Designing a minibinder against a Hyphomicrobiales response regulator

The surface we are looking at is a beta strand flanked by helices and loops, where hydrophobic side chains lie among charged ones. It belongs to a response regulator from Hyphomicrobiales, and a 75-residue minibinder covers it by laying its own first strand alongside the target's. All structures here are computed, so every effect on binding is a prediction rather than a measurement.

Our target: MSGDAIVIIEDNEDLRDEIVDYLRRRGRAAVGCRTLAEAQDVCRQQSPAVVVADIHLPDGDGVTFCRDMAERYPDIKWVLMSGNADLVRQGNQARTSAFAVIDKPIPLRTLDRFVADATVRRAR

Our starting binder: SNISDYNMYTVFDPKKDTITIVIPKGDDNYAISFRKEKDGKYRPYKAERDGEEVPLEAVPELVEVAREKVDSILN

A model of the two together, with the target as the first chain:
């Protein structure tokens, strides 16, 4: 259905809505999820191109989720958002699964450019 | 410059074991990439301006800022 969808997993409502609204204004099919369970449903239904996930979420750990879902959906590019001090450690925990780990905070314009680059690489 | 004065962000590619520091400056977006070498240390090997490679020698101040950021991440 929509192999170009971008899923944003962030439990903070204001931040999640800000990211999703920004990406939609850029013409992207962005979908916001508060929890990993919501994101799992979206991944099943829409087969997104990119998932951007905070590591600390109310129903679990984004690293573990990334590893589990990457086996099931190998074409999704997984980007994890991490605190600066944990970035390499958490990236190594997701070594076979995550496309990238990015420290927070990240400017929205920069996130949009990264998402565009990841989407192009997936399609090609 | 203080490392906290830049609106920079960090990308870790766990498969390649590379750390890239992205530094917006004016209208340009610079990226300084570090690779983990055999001795376990990350060293700069590539600089880009808006996705196009430039010599590391052309951006020595940005390389130094990026090195400080990488050191802070690893410590």

Each round alters the baseline, the best design so far. Substituted residues are always the binder's, and the residues they touch are the target's.

Round 1. We begin with Y9W and P14R. Tyr9, on the first strand, rests against Thr110, while Pro14, in the following loop, touches Gly91 and Arg95. Swap these in and we get a weaker predicted binder. The variant cannot be placed reliably on the target, and either substitution could be responsible.

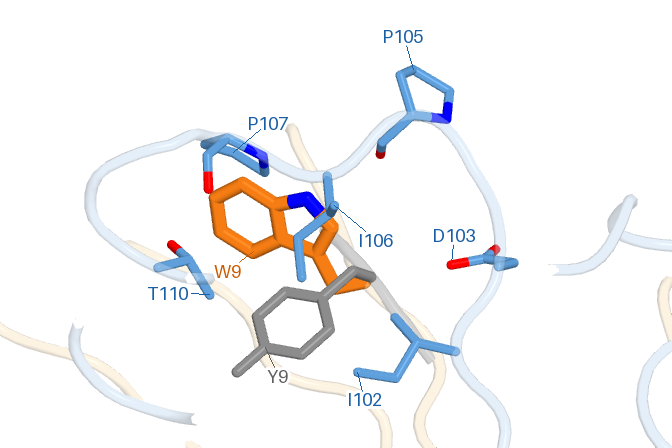
Y9W is laid onto the earlier pose, with the old side chain gray, the new one orange, and target residues including Ile102 and Thr110 blue. In every panel, a dashed line is a polar contact in that particular model; some don't hold up in repeat predictions, and the text doesn't count them.

Round 2. Next come F12M and I73V. Phe12 nestles among Leu87, Val88, Gly91 and Asn92 and pairs its backbone with Val101; Ile73, on the binder's helix, grazes Asn84, Ala85 and Val88. The binding outlook is likely negative. No dependable pose emerges, though losing the aromatic ring is a plausible cause.

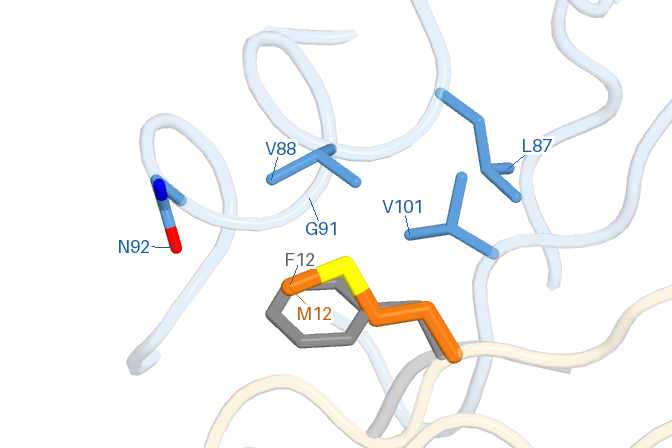
F12M is shown with target Leu87, Val88, Gly91 and Asn92.

Round 3. F12Y adds a hydroxyl to that same ring, and D50N alters a loop residue with no steady partner. What this does to predicted binding is essentially nothing. The new contacts are uncertain, but keeping the ring may be enough.

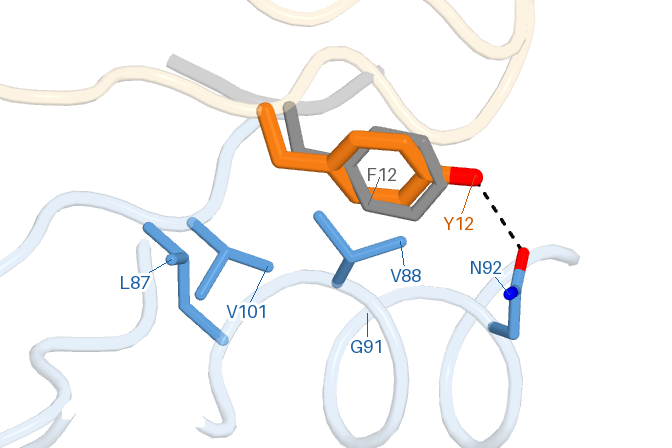
F12Y appears beside target Leu87, Val88 and Asn92.

Round 4. Now take T10R with F12S. Thr10 touches Leu87 and hydrogen-bonds to Asp103, just along the strand from Phe12's site. Our note on this pair is that it should make binding worse. With no trustworthy pose, we can only suspect the missing ring, the bulky arginine, or both.

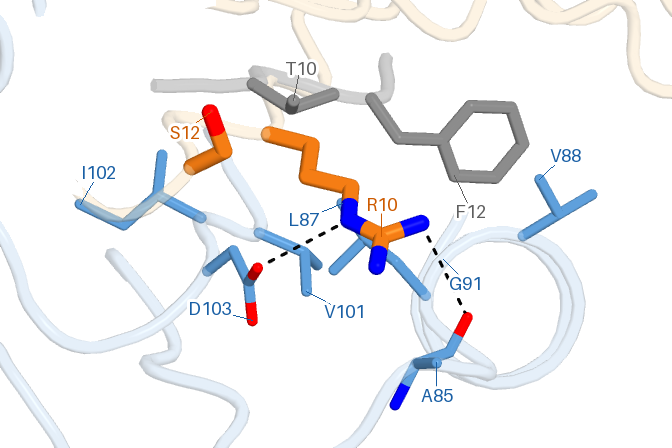
T10R and F12S are drawn with target Leu87, Val101 and Asp103.

Round 5. F12L alone replaces the ring lying against Leu87 and Val88. Put it in and the binder ends up weaker in the prediction. Its placement is unresolved, but this isolated change suggests that being hydrophobic is insufficient: a flat ring may fit better over the target's small Gly91.

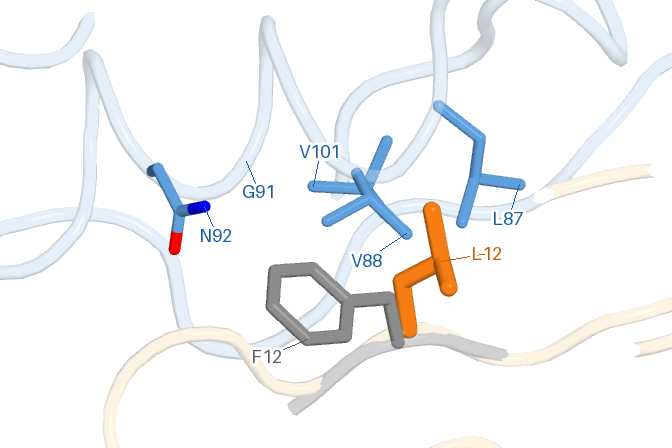
F12L is overlaid on the earlier pose near target Leu87, Val88 and Gly91.

Round 6. Y9I and P14F change the residues touching Thr110 and the Gly91–Arg95 stretch, respectively. The outlook for binding is likely neutral. We have no reliable geometry, and opposing effects could be cancelling.

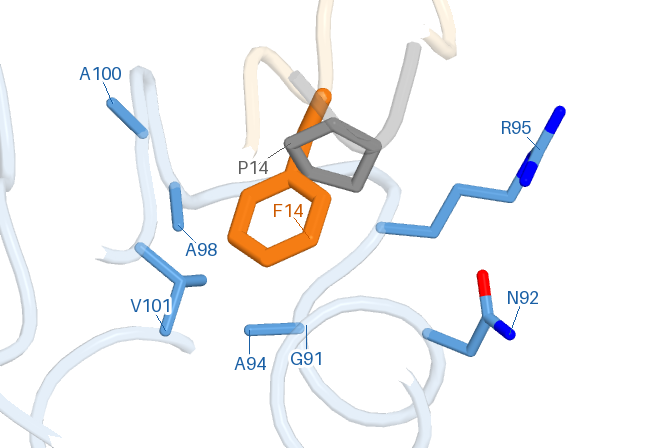
P14F is superimposed on the earlier pose beside target Gly91, Ala94 and Arg95.

Round 7. V11A trims a strand residue touching Ile102 and Phe114, and K15R changes a loop residue touching Thr96. The computed effect, relative to the baseline, is next to none. The pose is unsettled, but valine's full bulk seems dispensable in this pairing.

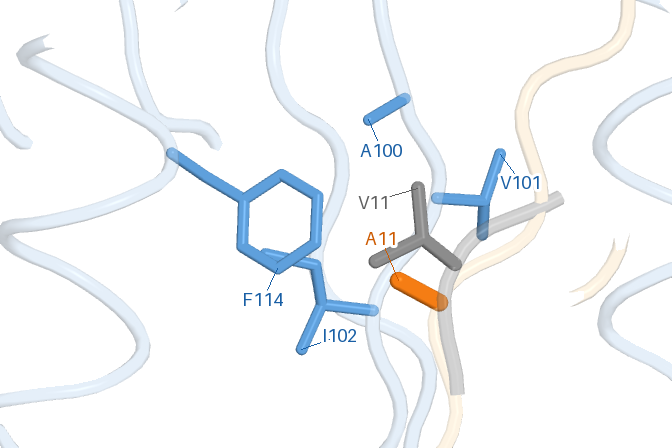
V11A is shown with target Ile102 and Phe114.

Round 8. I73T puts a polar group where isoleucine skims Asn84, Ala85 and Val88. We mark this binder as expected to bind much as before. No clear pose results; perhaps such light contact leaves little to lose.

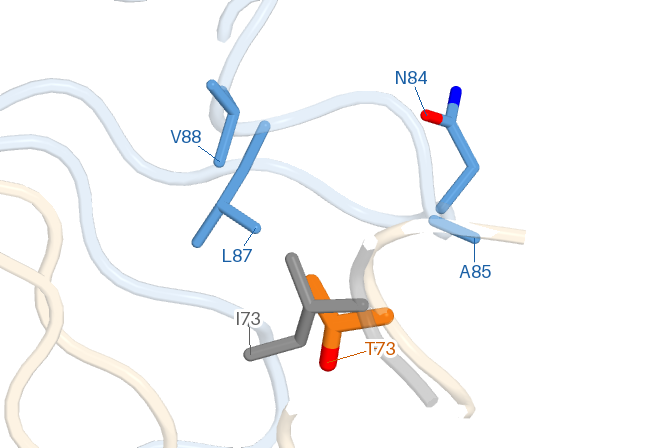
I73T appears near target Asn84, Ala85 and Val88.

Round 9. Consider P14L, at the Gly91 and Arg95 contact, with I19M, where the second strand meets Val88. Swap them in and the modelled binder performs about like the baseline. Leu14 adds Ala94, Ala98, Phe99 and Ala100, including a backbone hydrogen bond to Phe99. But Met19 only brushes Val88, and binder Phe12 loses target Asn92, so gains and losses may balance.

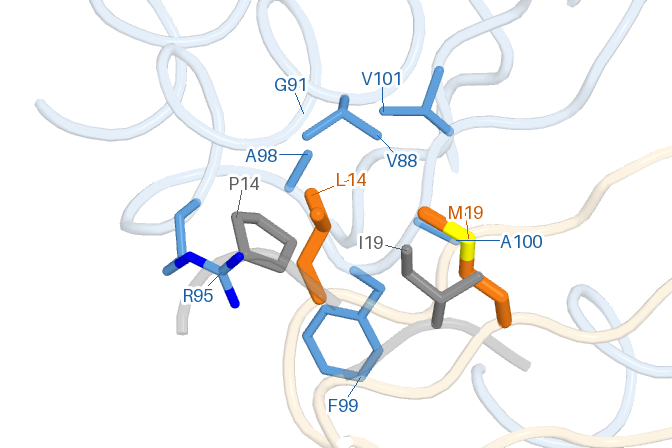
P14L and I19M are drawn with target Val88, Arg95 and Phe99.

Round 10. Still working from the starting design, V11P replaces the valine against Ile102 and Phe114. The binding forecast is negative. There is no firm pose, but proline lacks a backbone amide hydrogen and may distort the strand in a way alanine does not.

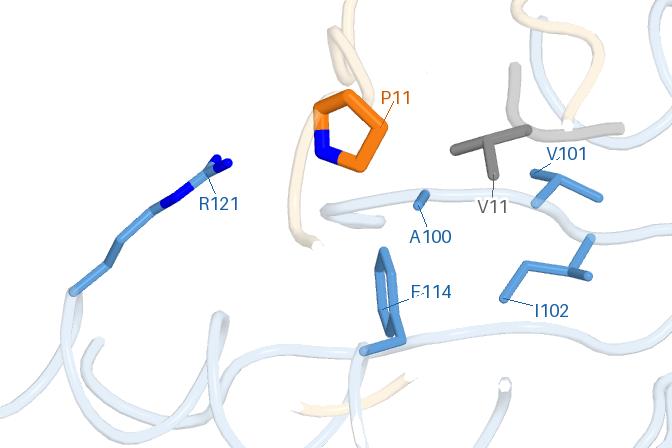
V11P is laid onto the earlier pose near target Ile102 and Phe114.

Round 11. F12N replaces the ring beside Leu87 and Val88, while K69Q replaces a helix lysine salt-bridged to Asp103. What the pair does to predicted binding is reduce it. Either loss could matter, and the uncertain structure cannot tell us which.

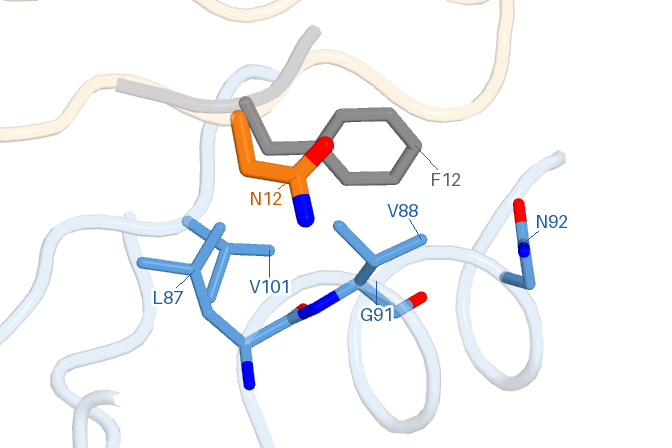
F12N is overlaid on the earlier pose beside target Leu87, Val88 and Gly91.

Round 12. Y9L, by itself, replaces the tyrosine resting on Thr110. The verdict is far better predicted binding, and this becomes our baseline. Leu9 keeps Thr110 and reaches Ile102, Ile106, Pro107 and Phe114. Binder Val22 now meets target Thr110, and binder Asn29 and Asp50 engage target Arg113, although binder Thr10 loses some contact with Asp103. Leucine probably fits this hydrophobic patch better than a large ring does. Isoleucine brought no gain earlier, but it branches differently and came with another substitution.

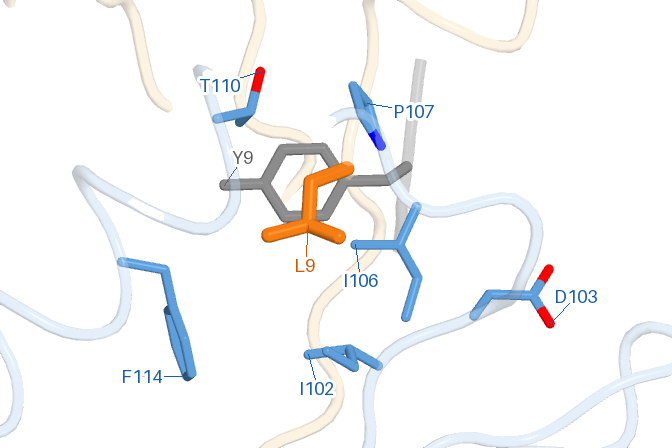
Y9L is shown among target Ile102, Ile106, Thr110 and Phe114.

Round 13. We turn to N7E and I73S. Asn7, in a loop, lightly touches Pro107 and Thr110, and Ile73 now grazes Ala85, Leu87 and Asp103. Bring both in and we have a stronger predicted binder, so both carry forward. Glu7 makes a backbone hydrogen bond to Thr110, and Ser73 hydrogen-bonds to Asp103. Either polar link could explain the gain.

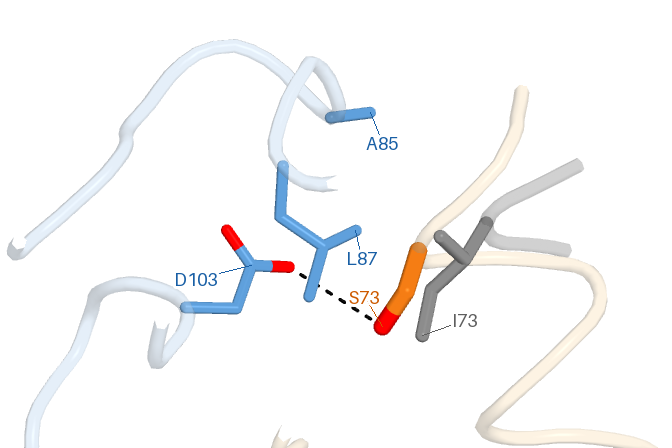
I73S appears with target Ala85, Leu87 and Asp103.

Round 14. P24N changes a second-strand residue skimming Arg109 and Thr110, and S73H replaces the serine bonded to Asp103. The prospects for binding look poorer in the model, so the baseline stays. Asn24 hydrogen-bonds to Thr110 and Arg113, but His73 leans on Leu87 and Asp103 without serine's bond, and binder Glu7 loses its bond to Thr110. Those losses may outweigh the gains.

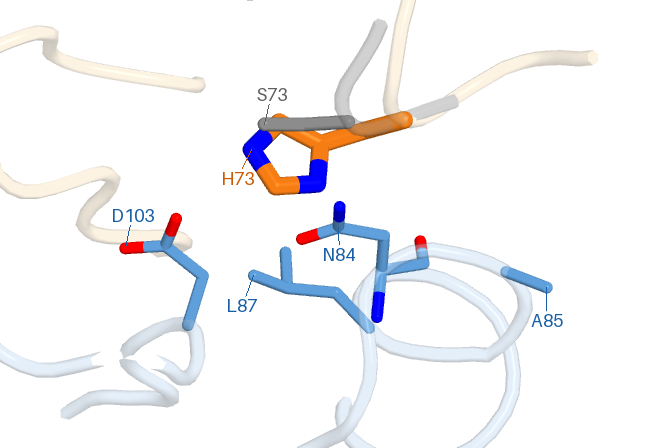
S73H is drawn beside target Leu87 and Asp103.

Round 15. M8L alters a loop residue that scarcely reaches Pro107. What it does to computed binding is very little, and we leave it behind. Leu8 is just as marginal a contact, which probably explains why.

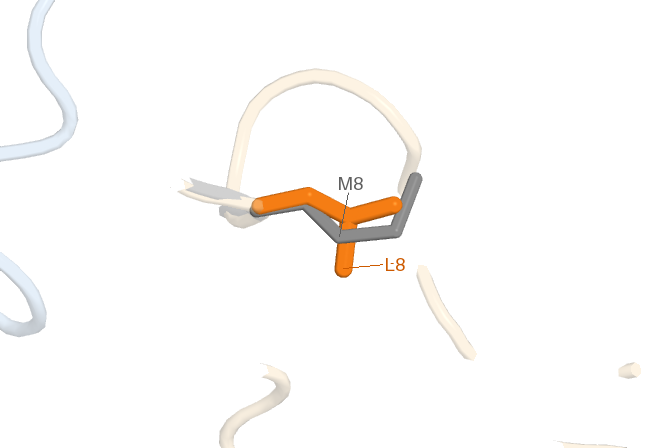
M8L is shown with no target residue close enough to draw.

Round 16. P14I replaces the proline now touching Gly91, Arg95 and Ala98. We note far worse predicted binding, and keep proline. Ile14 touches Gly91, Ala94 and Phe99 but gives up Arg95 and Ala98, while binder Leu9 and Phe12 lose target Pro107 and Asn92, respectively. Leucine and phenylalanine were tolerated in earlier pairs, so the trouble may be isoleucine's branching next to the backbone.

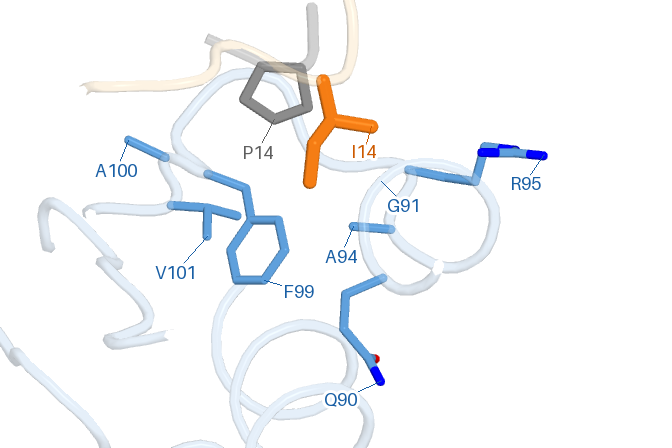
P14I appears among target Gly91, Ala94, Arg95 and Phe99.

Round 17. Here we have D13Y and Y42W. Asp13, on the first strand, just brushes Phe99, as Tyr42, on the fourth, does Val88. Swap these in and the binder ends up stronger in the prediction, so we keep both. Tyr13 lies against Phe99 and Ala100, Trp42 settles on Val88, and binder Pro14 regains a backbone hydrogen bond to Arg95. Fuller hydrophobic coverage probably helps, though we cannot divide the credit.

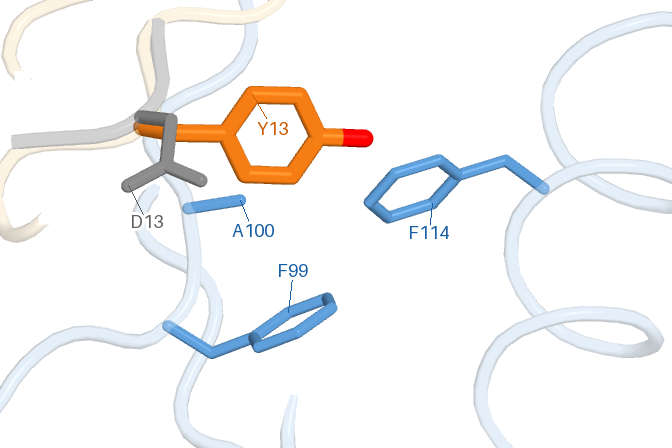
D13Y is shown with target Phe99, Ala100 and Phe114.

The best design overall carries N7E, Y9L, D13Y, Y42W and I73S. Its interface is modelled with confidence, and its predicted binding is far better than the starting binder's.

Its sequence: SNISDYEMLTVFYPKKDTITIVIPKGDDNYAISFRKEKDGKWRPYKAERDGEEVPLEAVPELVEVAREKVDSSLN

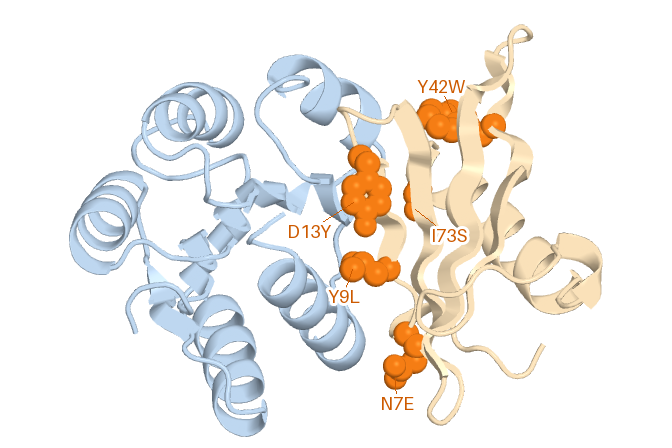
The whole final complex shows the target in pale blue and the binder in pale orange, with side chains that differ from the start as orange spheres.

So what does this target want? The predictions favor a binder strand whose positions 10 and 12 pair with the backbone of target Asp103 and Val101. On that strand they favor leucine at 9, the clearest single gain, against target Ile102 and Phe114, and an aromatic ring at 12, against target Leu87, Val88 and Gly91. Proline suits the loop at 14, beside target Arg95.

Around this core, with evidence only from pairs, they favor binder Tyr13 and Trp42 covering target Phe99 and Val88. Polar partners complete the rim: binder Ser73 bonds to target Asp103, and binder Glu7 forms a salt bridge with target Arg109 in the final model.

They argue against proline at binder position 11, nonaromatic residues at 12, isoleucine at 14, and asparagine at 24 combined with histidine at 73.